# Designing a nanobody against phage ABA sandwich domain-containing protein

The target was phage ABA sandwich domain-containing protein from Enterobacterales.

Target sequence: MKLKTSELTGLALDYAVAIAQRWEIVIITEYSPSTDWEQCGQLIEKYIDDLTHMAFRGDHWVANCRAVLVDDFSIFKTQTGDTPQIAICRAVVAAQSGDEVDIPDELLEGV

Starting nanobody, numbered sequentially along the chain: QVQLQESGGGLVQAGGSLRLSCAASGRTLSNYIVGWFRQAPGKEREFVAAINSSGTTTYDADSVKGRFAISRDNAKNTVYLQMNSLKPEDTAVYYCAAKDSEGDYLLESKIDYWGQGTQVTVSS

Folding the sequences together gives this model.
């Protein structure tokens, strides 16, 4: 099923992050960067240009990731989330896979 | 329909080696991701290792990385787990599991076929 990157959470988001990194197998119980700071922290070092905590008008986080260049242009993908891990993971997916992604239906129980 | 049968378990001294086999019948495993899980007494079943359908990519749990190696022989319709440098903590029932390769993921609750399990006991 095609889903909007800005709406991904849980197992669907974790799966999407692995696919964005071009993993050939995703071991779902072993990869949860949307909730695990150690795994999420590795994404920060590799992908994230900035992370901001927006405390007004709904407490949330904003993450920016530079998309892979085509020709001479660099673009940034901005995503939000209720936690910093969600915002970071969405930003990585948006930059590497785009604003829509294919998620296996079996992983959508919480979407 | 696939039937999976594990073999090669047994008793071994710490530091020793065992090779587990998972033979399939009914269907070829060539379109399946195959994994090994284990369950020690009183503990939840945990992931050990997995291999993609073509055998080109493997993933090992951190607790066994560098000690265990998963492989497959699609011509023999069999998957192997080579276990080296065994520790008493590796004592468990080991299960072979197969998941169709759609989506390139493995999740314990979405496994298509489970083996019956084989006991591995590592004595100190």
């Amino acid at each position: 099923m095609k889903l909007k990157t800005s709406e991904l959470t849980g197992l669907a988001l974790d799966y999407a992050v692995a696919i964005a990194q071009r993993w050939e197998i995703v071991i779902i119980t072993e990869y949860s960067p949307s909730t695990d700071w150690e795994q999420c922290g590795q994404l920060i070092e590799k992908y994230i240009d900035d992370l901001t905590h927006m405390a007004f008008r709904g407490d949330h986080w904003v993450a920016n990731c530079r998309a892979v260049l085509v020709d001479d242009f660099s673009i940034f993908k901005t995503q939000t989330g209720d936690t910093p891990q969600i915002a970071i993971c969405r930003a990585v997916v948006a930059a590497q896979s785009g604003d829509e992604v294919d998620i296996p239906d079996e992983l959508l129980e919480g979407v | 329909q696939v039937q999976l049968q594990e073999s090669g378990g047994g008793l071994v001294q710490a530091g020793g080696s065992l090779r587990l086999s998972c033979a399939a019948s009914g269907r070829t495993l060539s379109n399946y991701i195959v994994g090994w899980f284990r369950q020690a007494p009183g503990k939840e079943r945990e992931f050990v290792a997995a291999i993609n359908s073509s055998g080109t990519t493997t993933y090992d749990a951190d607790s066994v990385k560098g000690r265990f190696a998963i492989s497959r022989d699609n011509a023999k319709n069999t998957v192997y787990l080579q276990m080296n440098s065994l520790k008493p903590e590796d004592t468990a029932v080991y299960y072979c599991a197969a998941k169709d390769s759609e989506g390139d993921y493995l999740l314990e609750s979405k496994i298509d076929y489970w083996g019956q399990g084989t006991q591995v006991t590592v004595s100190s």

All structures and binding outcomes here were predicted by computation, and none came from an assay.

## Thr57Asn, Leu107Ser and Asp112Ser

The first design changed the binder's Thr57 in CDR2 and Leu107 and Asp112 in CDR3. Their contacts were unknown, because the starting nanobody, the initial parent sequence, could not be placed reliably on the target. The swaps' predicted effect was to weaken binding. Placement stayed uncertain, leaving the loss unexplained.

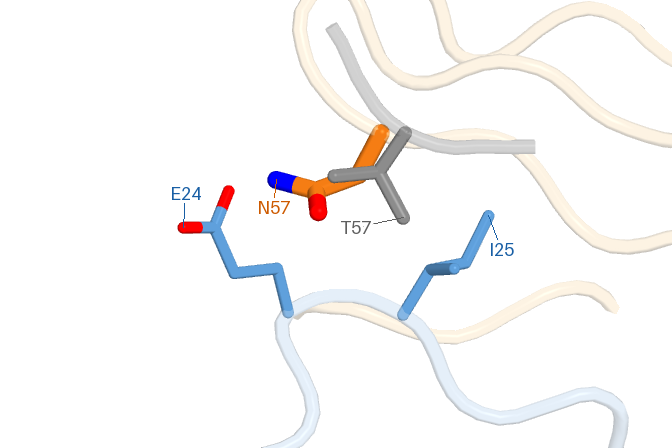
Thr57Asn with target Glu24 and Ile25, showing the old side chain in gray, the new in orange and target residues in blue. Each close-up shows one of several predicted models, with close polar atoms joined by dashes; the text follows the consensus of the predictions, so the two can differ.

## Tyr59Leu, Lys99Gln and Leu106Tyr

These swaps removed a ring from CDR2, while CDR3 lost a charge and gained a ring. This binder was predicted to underperform the parent sequence. No dependable contacts showed why.

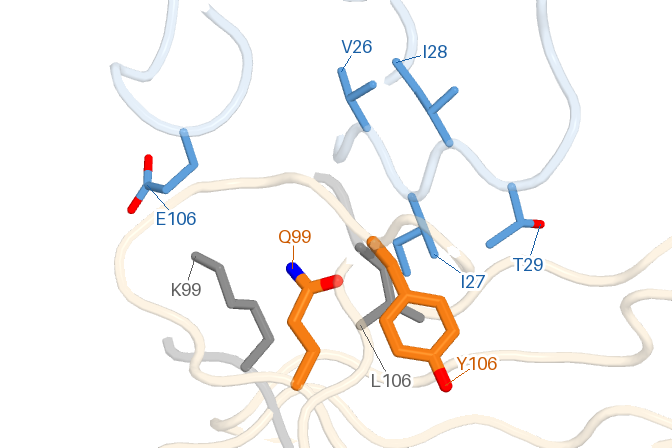
Leu106Tyr and Lys99Gln with target Val26 to Thr29 and Glu106.

## Tyr59Leu and Gly103Val

Tyr59Leu returned alongside a branched valine replacing a flexible CDR3 glycine. The variant was expected to bind more weakly than the parent sequence. Its position on the target was again unresolved.

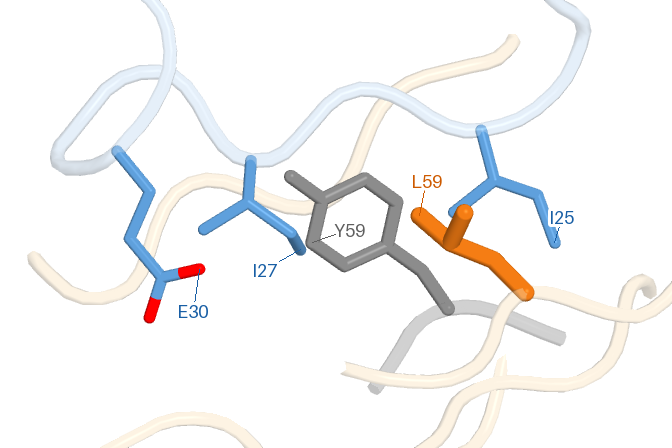
Tyr59Leu with target Ile25, Ile27 and Glu30.

## Tyr59Asn and Gly103Thr

The same two positions received polar side chains. Relative to the parent sequence, modelled binding deteriorated. No reliable structure explained this, though every design lacking the ring at 59 had so far lost ground.

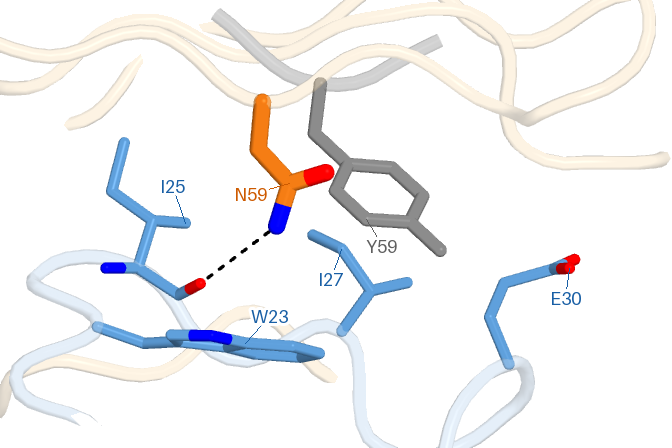
Tyr59Asn with target Trp23, Ile25, Ile27 and Glu30.

## Thr57Ser and Gly103Asp

CDR2 lost a methyl group and CDR3 gained a negative charge. Affinity was estimated to be lower than that of the parent sequence. The geometry was too uncertain to implicate either swap.

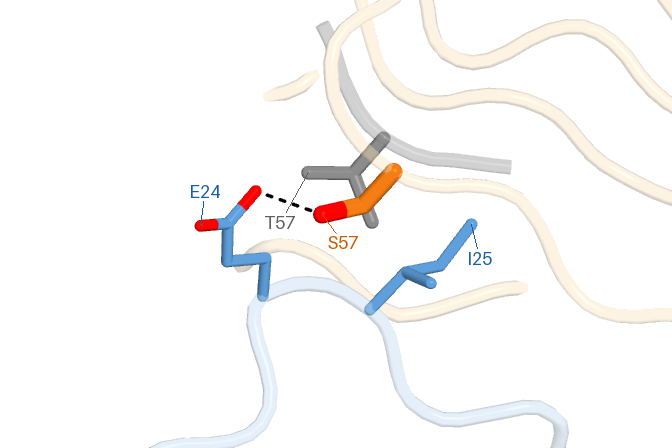
Thr57Ser with target Glu24 and Ile25.

## Asn52Val, Asp104Tyr and Tyr105His

This design made CDR2 position 52 hydrophobic and replaced an adjacent acid and tyrosine in CDR3. The computed effect was weaker binding. No trustworthy pose emerged to explain it, and the starting nanobody remained the parent sequence.

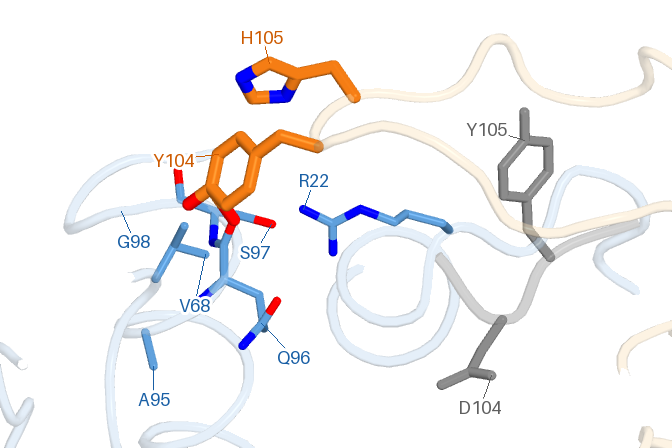
Asp104Tyr and Tyr105His with target Arg22, Val68 and Ala95 to Gly98, the old binder overlaid on the new pose.

## Asp104Gly and Tyr105Phe

In CDR3, still without known contacts, position 104 lost its side chain and 105 its hydroxyl. This binder outperformed the parent sequence in predicted binding and replaced it.

A well-defined pose appeared. Binder Gly104 formed a backbone-to-backbone hydrogen bond with target Val26, while Phe105 nestled against target Tyr15, Val26, Ile28, Pro104, Glu106 and Leu107. Glycine plausibly let the backbones approach, and phenylalanine suited the largely nonpolar patch, but neither swap was tested alone.

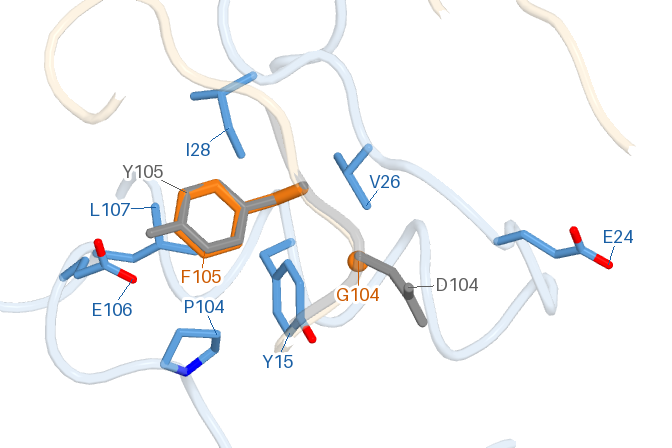
Tyr105Phe and Asp104Gly with target residues including Tyr15, Val26, Ile28 and Pro104.

## Ile33Thr, Thr57Leu and Leu107Asp

Binder Ile33 in CDR1 had touched target Ile25, Thr57 had hydrogen-bonded to target Glu24, and binder Leu107 had rested on target Ile28. The variant was expected to bind far more weakly than the parent sequence. It lost its defined pose, perhaps because two hydrophobic contacts turned polar and a hydrogen-bonding hydroxyl disappeared.

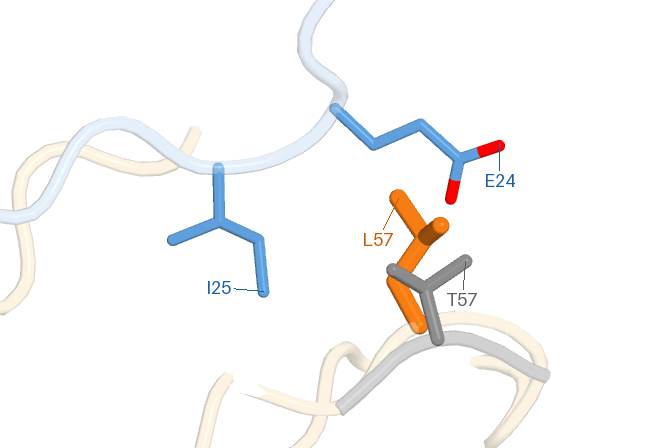
Thr57Leu with target Glu24 and Ile25, the variant overlaid on the earlier pose.

## Asn52Ser and Ser109Arg

Binder Asn52 had hydrogen-bonded to target Glu24 and touched Ile25, while Ser109 in CDR3 had no consistent partner. Predicted binding stayed about the same, so the parent sequence was kept.

Ser52 retained the Glu24 bond, joined by binder Ser54 and Thr56. Arg109 reached target Val111, and binder Lys110 formed a salt bridge with target Glu109. These added contacts brought no evident benefit.

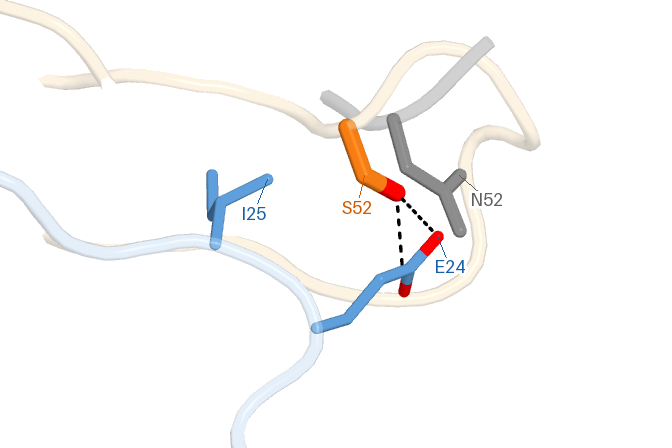
Asn52Ser with target Glu24 and Ile25.

## Ile51Gln, Gly104Ile and Phe105Tyr

Binder Ile51 in CDR2 had only grazed target Ile25, whereas Gly104 had bonded to target Val26 and Phe105 had occupied the nonpolar patch. Affinity was estimated to be far below that of the parent sequence. Placement became unreliable, possibly because bulk at 104 and a hydroxyl at 105 disturbed a close fit.

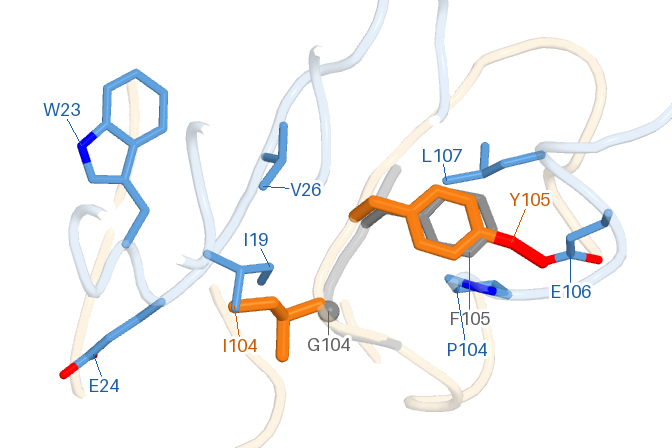
Phe105Tyr and Gly104Ile with target residues including Trp23, Val26 and Pro104.

## Gly103Asp and Lys110Ala

In CDR3, Gly103 had made a backbone hydrogen bond to target Tyr15, and Lys110 had leaned on target Glu106. The swaps' predicted effect was to strengthen binding greatly, and this design became the parent sequence.

Both contacts survived, and Asp103 added packing against target Pro104. However, its charge lay near the similarly negative target Glu106, and binder Thr57 and Tyr59 lost hydrogen bonds. The contacts therefore did not readily explain so large a gain.

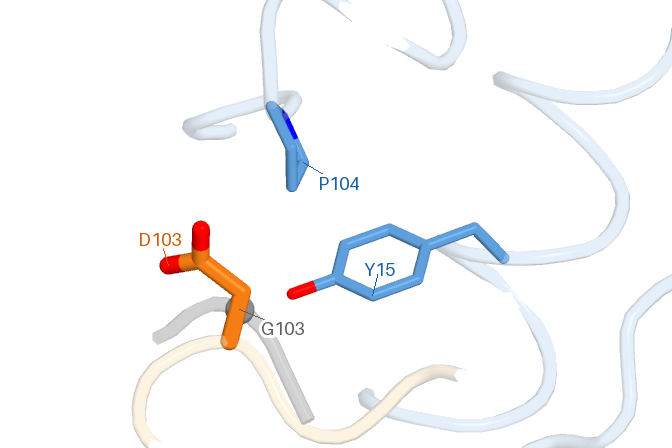
Gly103Asp with target Tyr15 and Pro104.

## Gly104Asn and Phe105Tyr

Binder Gly104 had paired with the backbone of target Val26, beside Phe105 in the nonpolar patch. This binder was predicted to underperform the parent sequence by a wide margin.

Asn104 kept the pairing and touched target Glu24, and Tyr105 hydrogen-bonded to target Glu106, but binder Asp103 lost its bond to target Tyr15. The added polar groups may have shifted the loop or been costly to bury.

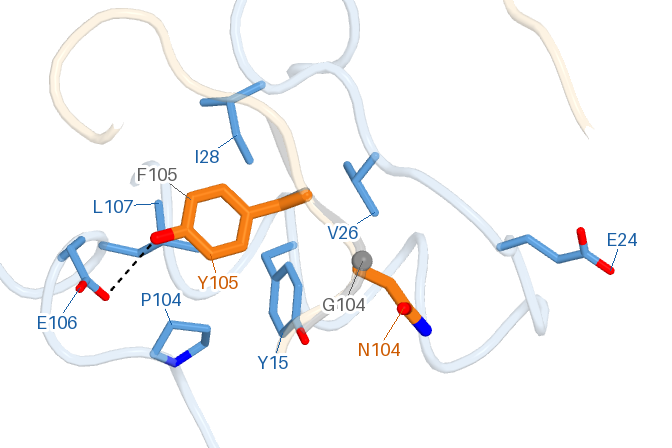
Phe105Tyr and Gly104Asn with target residues including Tyr15, Glu24, Val26 and Glu106.

## Lys99Thr, Phe105Met and Leu106Met

Binder Lys99 had brushed target Glu106, and Phe105 had covered the nonpolar patch. Binder Leu106 had paired backbones with target Val26 and Ile28 while touching Ile27. The variant was expected to bind far more weakly than the parent sequence. No clear pose remained, suggesting that flexible methionines might substitute poorly for the ring and branched side chain.

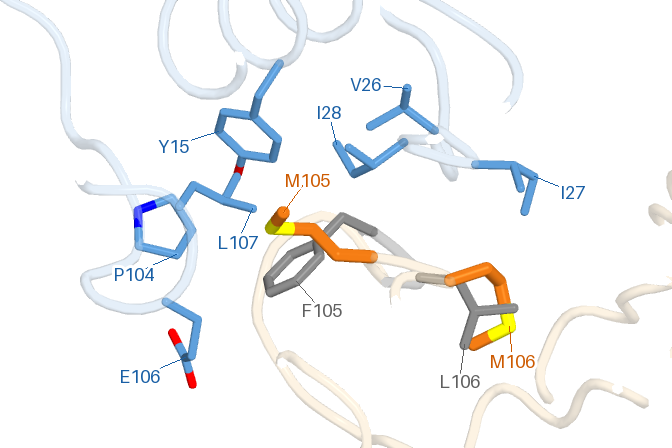
Phe105Met and Leu106Met overlaid on the earlier pose, with target residues including Tyr15 and Val26 to Ile28.

## Asn52Ser, Leu107Ile and Ala110Leu

Binder Asn52, Leu107 and Ala110 had contacted target Glu24, Ile28 and Glu106, respectively. Relative to the parent sequence, modelled binding deteriorated sharply, and the pose became uncertain. Because Ser52 had been tolerated earlier, altered branching at 107 or bulk at 110 seemed the likelier cause.

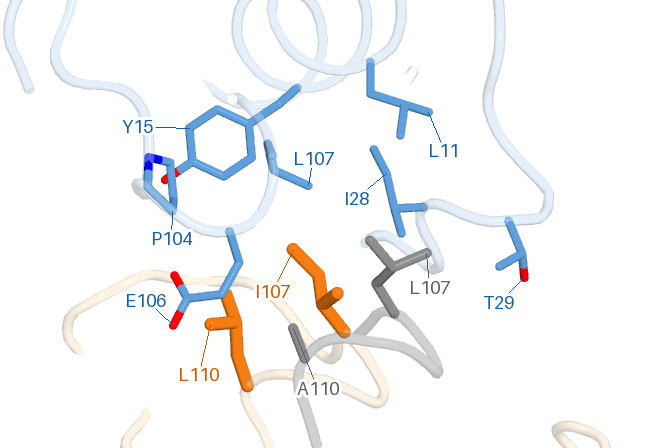
Leu107Ile and Ala110Leu with target residues including Leu11, Ile28 and Glu106.

## Phe105Tyr and Ala110Lys

Binder Phe105 had sat in the nonpolar patch, with Ala110 against target Glu106. Affinity was estimated to be far lower than that of the parent sequence, and new contacts could not be assigned. Tyr105 again accompanied a large loss, although restoring Lys110 might also have undone an earlier gain.

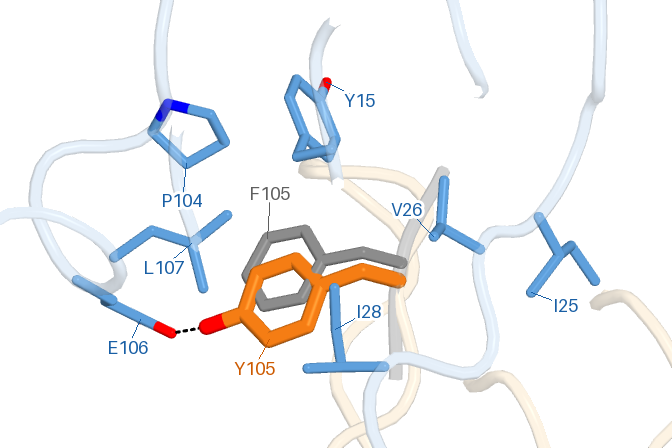
Phe105Tyr with target residues including Tyr15, Ile28, Pro104 and Leu107.

## Asn52Ser, Tyr59Trp and Glu102Lys

Binder Asn52 had bonded to target Glu24, Tyr59 had lain against target Ile25 and Ile27, and Glu102 in CDR3 had lacked a stable contact. The computed effect was stronger binding, making this the parent sequence.

Trp59 spread across target Trp23, Ile25, Val26, Ile27 and Glu30 and hydrogen-bonded to the Ile25 backbone. Binder Ser52, Ser54 and Thr56 bonded to target Glu24, Ala50 met target Ile27, and Lys102 found no lasting partner. The larger ring was a plausible contributor, though no design isolated it.

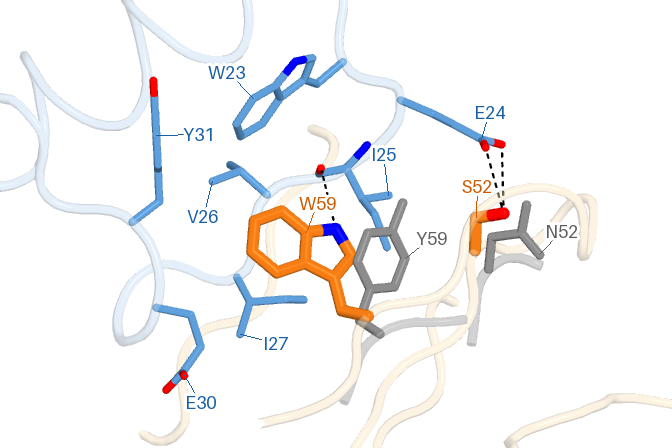
Tyr59Trp and Asn52Ser with target Trp23 to Ile27, Glu30 and Tyr31.

## Trp59Ser and Asp103Ser

Binder Trp59 had covered that broad surface, and Asp103 had contacted target Tyr15 and Pro104 near Glu106. This binder was predicted to underperform the parent sequence and was dropped.

Ser59 touched only target Ile27, while Ser103 kept both contacts without the charge repulsion. Lost packing around position 59 probably outweighed any electrostatic relief.

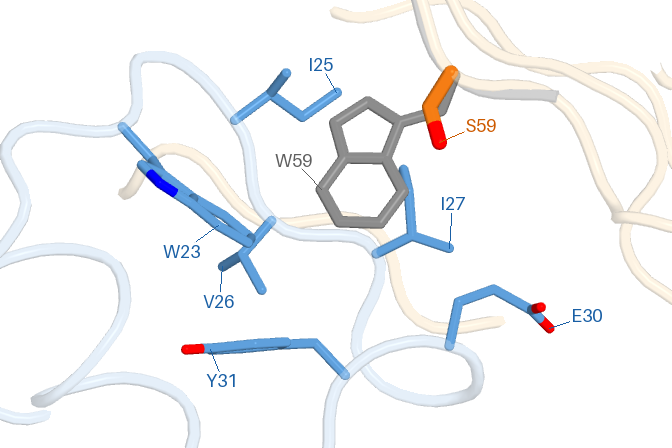
Trp59Ser with target residues including Trp23, Ile25, Ile27 and Glu30.

## The final design and what the target favored

The best design carried Asn52Ser, Tyr59Trp, Glu102Lys, Gly103Asp, Asp104Gly, Tyr105Phe and Lys110Ala. It had a confidently modelled interface and was predicted to bind far better than the starting nanobody.

Final sequence: QVQLQESGGGLVQAGGSLRLSCAASGRTLSNYIVGWFRQAPGKEREFVAAISSSGTTTWDADSVKGRFAISRDNAKNTVYLQMNSLKPEDTAVYYCAAKDSKDGFLLESAIDYWGQGTQVTVSS

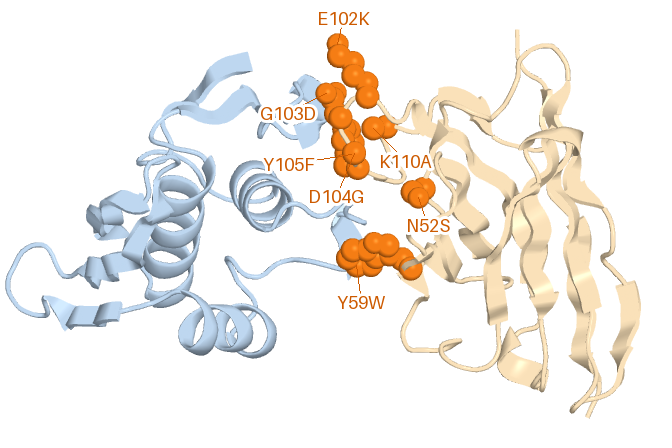
The final complex, with the target pale blue, the binder pale orange and side chains changed from the start as orange spheres.

The predictions favored a CDR3 that paired its backbone with target Val26 and Ile28, using glycine at 104 and leucine at 106. Phenylalanine at 105 suited the patch around target Tyr15, Ile28 and Pro104, with binder Leu107 packing alongside. Binder Asp103 and a small Ala110 were favored as a pair, and Lys99 formed a salt bridge with target Glu106.

In CDR2, the models favored tryptophan at 59 over target Ile25 and Ile27, supported by binder Ile33, framework Phe47 and Ala50. Small hydroxyl side chains at 52, 54, 56 and 57 surrounded target Glu24.

The predictions disfavored designs that removed the ring at binder position 59, added a side chain at 104, replaced Phe105, Leu106 or Leu107, or enlarged Ala110. Since swaps always came in groups, each single-position preference remained an inference.